Client: What surface of the target does this nanobody cover? The target is a sensory rhodopsin transducer from Polyangium.

Target sequence: MSKPAGCKRWSVAEGHVAKRADGAEPDGANDVLWLLNASTHEAHVEIMVYFEHRAPAGPYRLTLLPERSRRVRWQDLEGPEPLPIGTDFASVIESDVPIVVQYTRVGAGGGGAMTTIAHSERCGM

Starting nanobody: QLQLVESGGGLVQAGGSMRLSCAASRNADFNYVGWHRQAPGKQRELVAKIYDGTITYADSVKGRFTISRDNTKNTVYLQMNSLKVEDTAVYYCAANPKFSPTFYWGQGTQVTVSS

Co-folded model of the target and the binder:
Amino acid sequence: MSKPAGCKRWSVAEGHVAKRADGAEPDGANDVLWLLNASTHEAHVEIMVYFEHRAPAGPYRLTLLPERSRRVRWQDLEGPEPLPIGTDFASVIESDVPIVVQYTRVGAGGGGAMTTIAHSERCGM
Amino acid sequence: QLQLVESGGGLVQAGGSMRLSCAASRNADFNYVGWHRQAPGKQRELVAKIYDGTITYADSVKGRFTISRDNTKNTVYLQMNSLKVEDTAVYYCAANPKFSPTFYWGQGTQVTVSS
């Protein structure tokens, strides 16, 4: 009997949706979430987003298929309002089954990258 | 299928008050209920929400608007006081059970504030 990898609650203290130079929609080059659902059940994920100078946005939602990973950009999330472009934020990520969350920032034009495992809670539960 | 129906909109003079209602077609364990609005030519924006028991207001309505819910009637309310012309918009209610794959939205009710 195997236990699914991951935890049910994660946070990332950094986040940003970059504005394209011409003022069009962002191309999504800056920040991505890498999510793993190693369980045999769909993972339903809710994300709350927190700002320095305004009220929190969300919840934003996504689904991870059983035994799959998913790359998610902030602008791909569905929620009750669009995320502000050009504003820094933090996030709290919850799932109804354990998942793994990794956060990656990619430099403009695909240059350098920085990645970190997100802060985890409710592991093994 | 879960449906949300708004009521209570209409025409009101600036400085006046209005109460919006949003009734859900069935009982569901919502962790999110909220009011949003969209003025002509603008994006839909949050007005007020209750998420996991925490009430949040947009800065533009704090102190003037109050969100509440009556779980026995599956109804969410928005009391709007000291109305301004800038509050003119279509008001939508939204609700969702925790971890539901999509948000449920009402059809909207027009609120028009005249000077």

Consultant: It covers several strands and their adjoining loops, where the target presents acidic E46 and E94, basic R61, and nonpolar M48, P59 and P80. Every structure here is a prediction, and every binding outcome is inferred from those structures without measurement. Numbering runs sequentially along each chain, not by an antibody scheme.

Client: What does the mutation T56Y, in the binder's CDR2, do?

Consultant: It gives a large predicted gain and becomes the current lead. Threonine only grazes target A55 and P56, whereas tyrosine rests against P56, probably because its broad ring reaches the proline and offers more nonpolar surface. The binder's framework L46 also picks up contact with target E81.

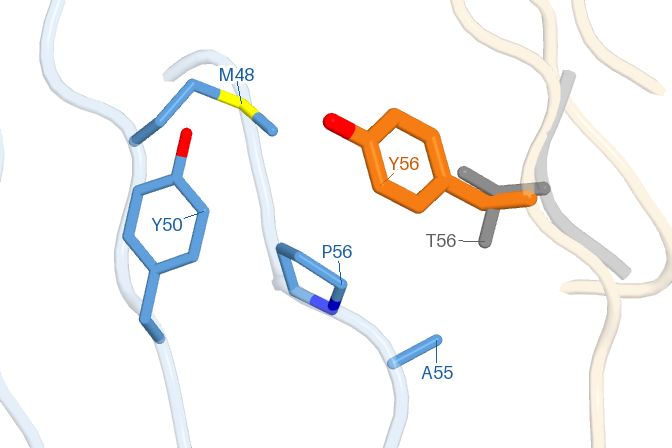
T56Y is shown near target A55 and P56, with the old side chain gray, the new one orange and target residues blue. These views use one predicted model apiece and draw its polar contacts as dashes; the discussion ignores those that don't recur across predictions.

Client: What about N31Q in CDR1 with F99V in CDR3?

Consultant: Predicted binding is far weaker, with no reliable placement on the target. In the current lead, N31 hydrogen-bonds to target E46, while F99 lies against target H44, E46, E94, S95 and D96. Valine may be too small for that patch and glutamine too long for that bond, but their effects cannot be separated.

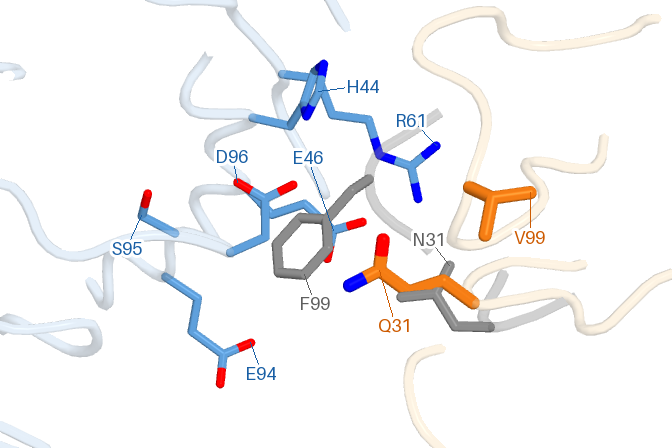
N31Q and F99V are overlaid on the earlier pose near target H44, E46, R61 and E94.

Client: And Y32F in CDR1 with Y51K in CDR2?

Consultant: That step is computed to be strongly unfavorable, and its pose is uncertain. Binder Y32 normally touches target P59 and P80, while Y51 hydrogen-bonds to target E46 and covers M48 and P59. Lysine could complement the acid, but it probably makes a poor substitute for a flat ring.

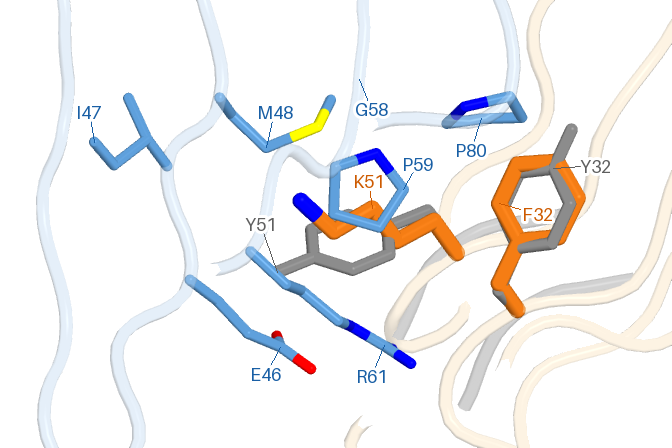
Y32F and Y51K are laid onto the earlier pose beside target E46, M48, P59 and P80.

Client: How do I55P in CDR2 and F103L in CDR3 fare?

Consultant: The variant is predicted to bind more tightly, so both mutations join the current lead. Binder position 55 has no consistent target contact before or after. Leucine keeps the phenylalanine's contact with target P80 but gives up P59 and R61, and binder W105 loses P80. These contacts do not explain the gain.

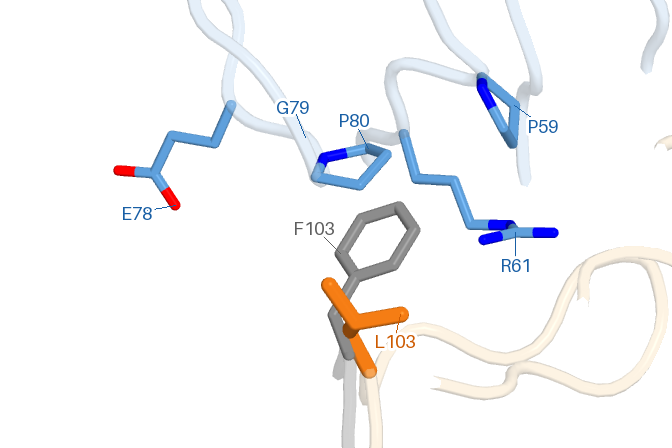
F103L is shown with target P59, R61 and P80.

Client: What happens with N31D and, in CDR3, S100D?

Consultant: There is a large predicted loss, and no dependable pose emerges. In the current lead, N31 hydrogen-bonds to target E46 and R61, and binder S100 just brushes R61. Aspartates might suit that arginine, but negative charge beside E46 is plausibly repelled.

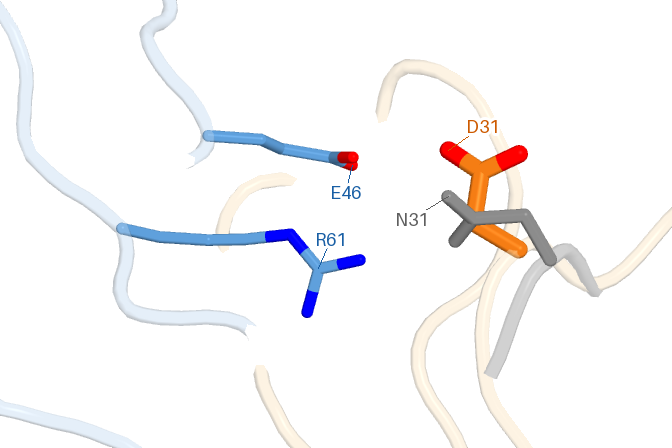
N31D is overlaid on the earlier pose near target E46 and R61.

Client: What about Y51F with P97W in CDR3?

Consultant: This pair is predicted to bind far more weakly, with uncertain placement. Phenylalanine lacks the hydroxyl that binder Y51 offers target E46. Tryptophan adds bulk where binder P97 only skims target E46 and R61. Either change could be responsible.

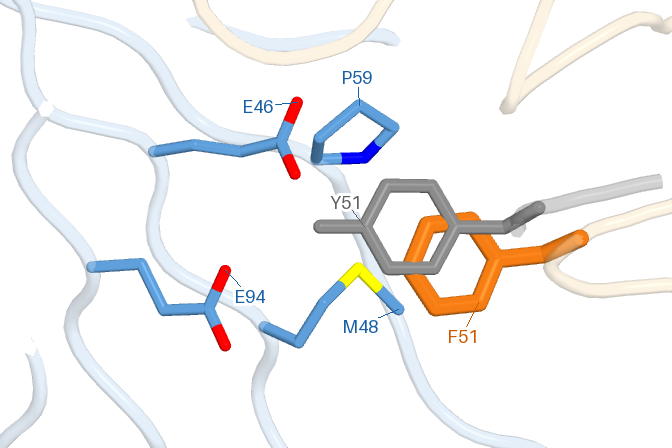
Y51F is shown among target E46, M48, P59 and E94.

Client: Suppose N31D comes with N96S in CDR3?

Consultant: Predicted binding is weaker. Binder D31 trades the asparagine's hydrogen bonds for a like charge near target E46, a likely cost. Serine keeps position 96's hydrogen bond to target R61 but loses the packing. A new backbone bond from binder P97 to R61, and relief of the charge opposition between binder D52 and target E94, apparently do not compensate.

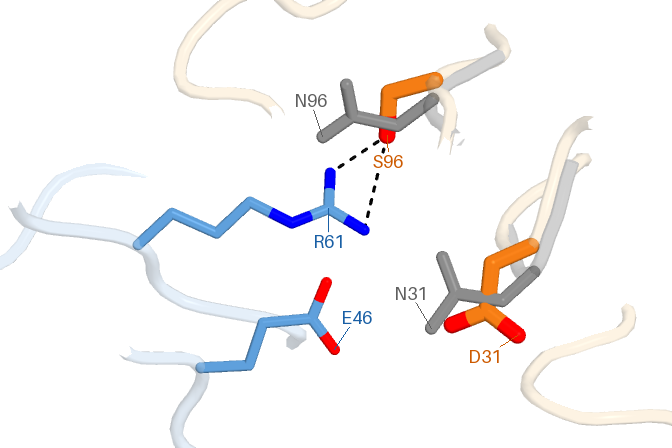
N31D and N96S appear beside target E46 and R61.

Client: And the neighboring mutations N96G and P97R?

Consultant: They are computed to be favorable, and both enter the current lead. Glycine largely gives up the asparagine's hold on target R61, but binder R97 now bonds to it through the backbone. Binder Y51 and K98 gain packing against target E46, although binder D52 also comes near that acid. The loop may settle differently with a flexible glycine and no proline, but neither mutation can take sole credit.

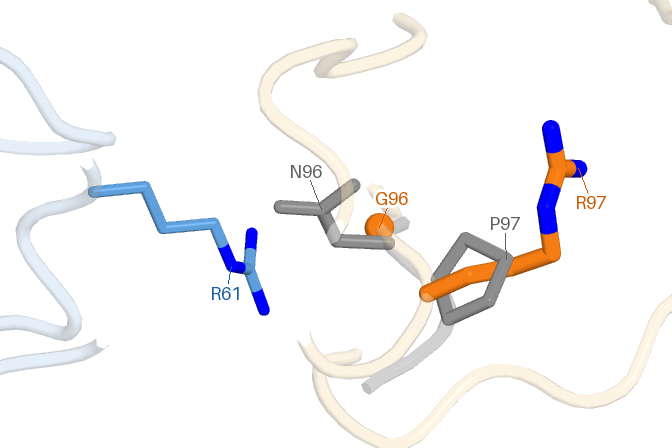
N96G and P97R are shown with target R61.

Client: What do K49Y and Y51I do in CDR2?

Consultant: They bring a large predicted loss. Binder K49 hydrogen-bonds to the target backbone at P56 and G58 and forms a salt bridge with E81; tyrosine retains only the P56 bond. Isoleucine still covers target M48 and P59 but loses E46, and binder K98 stops packing there too. Nonpolar contact alone seems insufficient here.

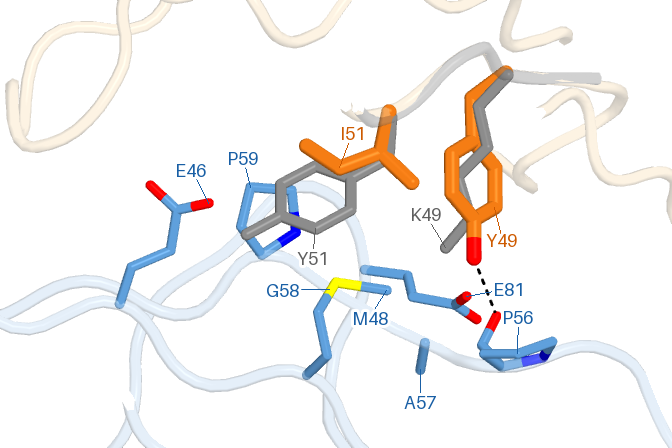
K49Y and Y51I appear with target E46, M48, P56, G58, P59 and E81.

Client: What if Y56T puts the threonine back?

Consultant: The variant is predicted to bind more weakly. Tyrosine spans target A55 and P56, while threonine reaches only A55, and the salt bridge from binder K49 to target E81 disappears. This supports the idea that a ring against the proline helps seat CDR2.

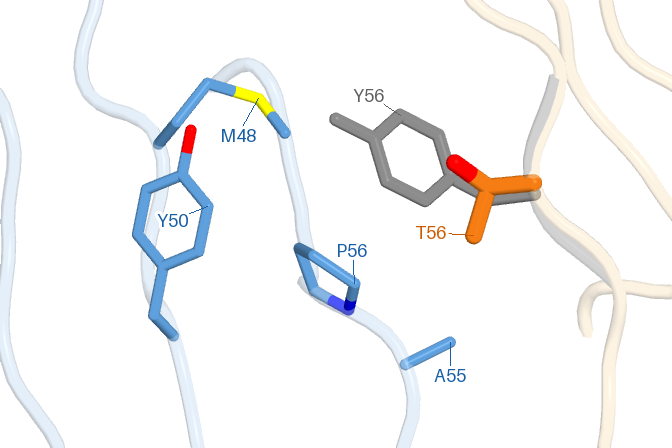
Y56T is shown near target M48, Y50, A55 and P56.

Client: How about Y57F in CDR2 with F99Y?

Consultant: That step is computed to be strongly unfavorable, leaving no trustworthy pose. Binder Y57 makes only glancing contact with target A55, whereas binder F99 is closely surrounded by target H44, E46 and their neighbors. An added hydroxyl may not fit there, though Y57F could contribute.

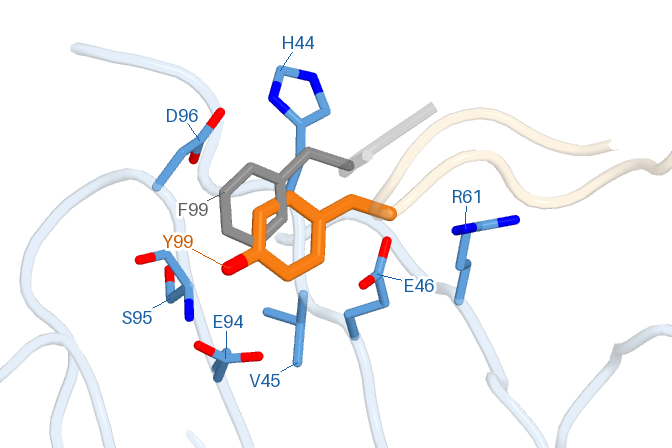
F99Y is laid onto the earlier pose among target H44, E46, E94, S95 and D96.

Client: And Y56M with F99E?

Consultant: Predicted binding is much weaker, and the binder cannot be placed with confidence. Methionine removes the ring lying on target A55 and P56. Glutamate replaces the ring beside target E46, E94 and D96 with a charge those acids probably repel.

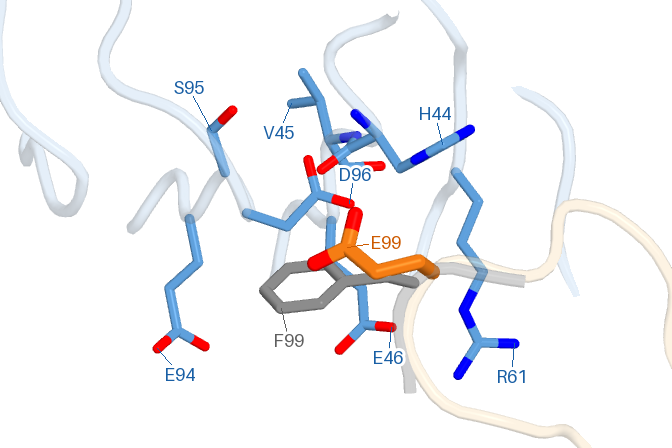
F99E is overlaid on the earlier pose near target H44, E46, E94 and D96.

Client: What does F99H do by itself?

Consultant: It causes a large predicted loss, with no reliable pose. This step isolates binder position 99. Histidine is aromatic but smaller and more polar, so the result suggests that the patch between target H44 and E94 prefers phenylalanine's nonpolar face, despite its many charges.

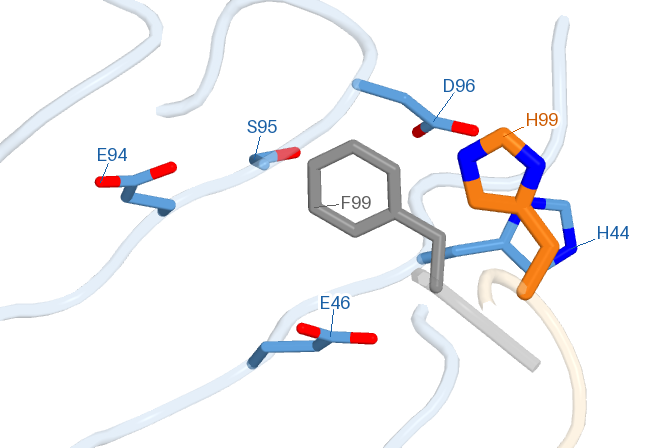
F99H is shown with target H44, E46, E94, S95 and D96.

Client: What about Y56T together with R97F?

Consultant: The pair is predicted to bind far more weakly. Threonine again loses target P56, while phenylalanine preserves the backbone bond to target R61. The loss exceeds that of Y56T alone, so the arginine side chain seems to matter. Its charge may suit this acidic surface, but the contacts do not show why.

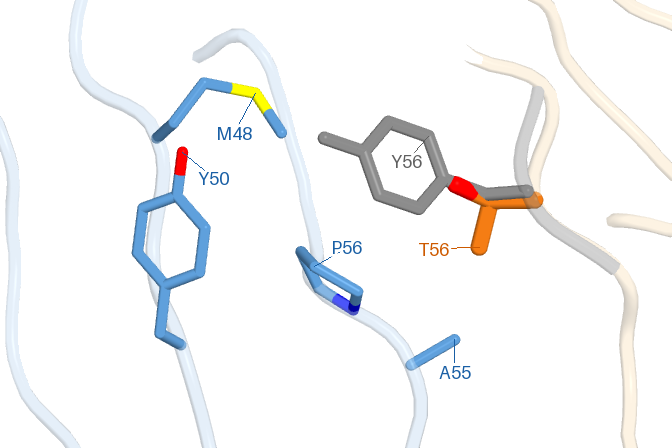
Y56T appears beside target A55 and P56.

Client: How does K49S with Y51I compare?

Consultant: It is computed to be highly unfavorable, and its placement is unresolved. Serine is uncharged and probably too short to replace the lysine's links to target P56, G58 and E81. The isoleucine side chain cannot hydrogen-bond to target E46.

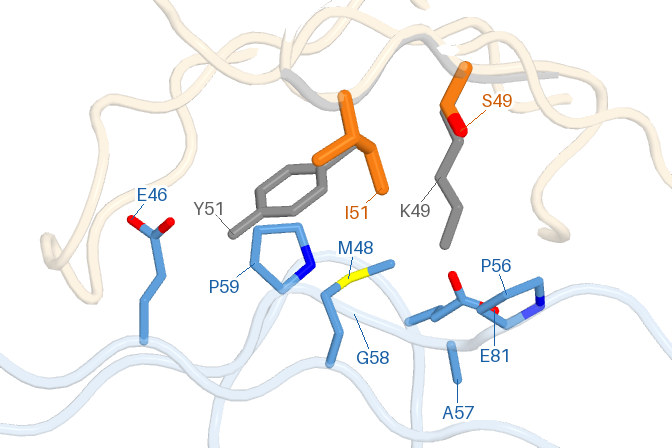
K49S and Y51I are laid onto the earlier pose near target E46, P56, G58 and E81.

Client: And Y51G with D52G in CDR2?

Consultant: Predicted binding is far weaker, without a convincing pose. Removing binder D52 should ease repulsion from target E46 and E94, but removing Y51 takes away the ring against target E46, M48 and P59. Adjacent glycines may also loosen the loop, and any benefit of D52G alone remains unknown.

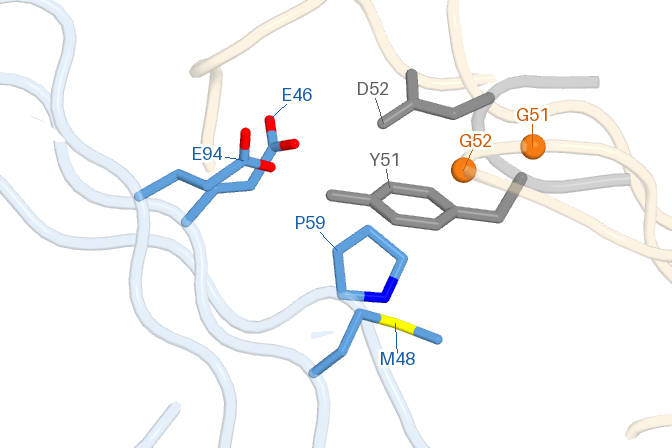
Y51G and D52G are overlaid on the earlier pose with target E46, M48, P59 and E94.

Client: Which design ranks highest overall?

Consultant: The one carrying I55P, T56Y, N96G, P97R and F103L, which is predicted to bind far more tightly than the start.

Its sequence: QLQLVESGGGLVQAGGSMRLSCAASRNADFNYVGWHRQAPGKQRELVAKIYDGTPYYADSVKGRFTISRDNTKNTVYLQMNSLKVEDTAVYYCAAGRKFSPTLYWGQGTQVTVSS

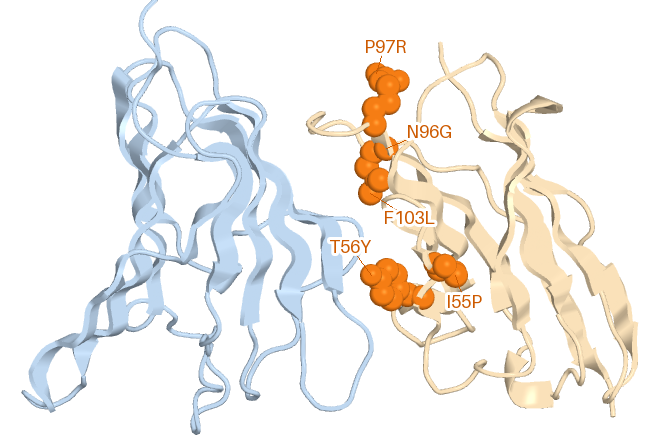
The final complex shows the target in pale blue and the binder in pale orange, with side chains that differ from the start as orange spheres.

Client: So what does this target want from a binder?

Consultant: The predictions most clearly favor phenylalanine at binder position 99, against target H44, E46 and E94 through D96, and tyrosine at 56, against target A55 and P56. Single mutations support both.

Paired mutations give less direct support for keeping binder Y51, which combines packing with a hydrogen bond to target E46, and binder K49, whose long positive side chain reaches the target's backbone and E81. They also favor neutral N31 beside target E46 and R61, and glycine and arginine at binder positions 96 and 97. In the final model, binder K98 pairs with target E46 and E94, while binder Y32, H36 and L103 cover target P80.

The predictions argue against adding acids near target E46 and E94, making the ring at 99 smaller or more polar, and stripping the polar contacts from binder positions 49 and 51.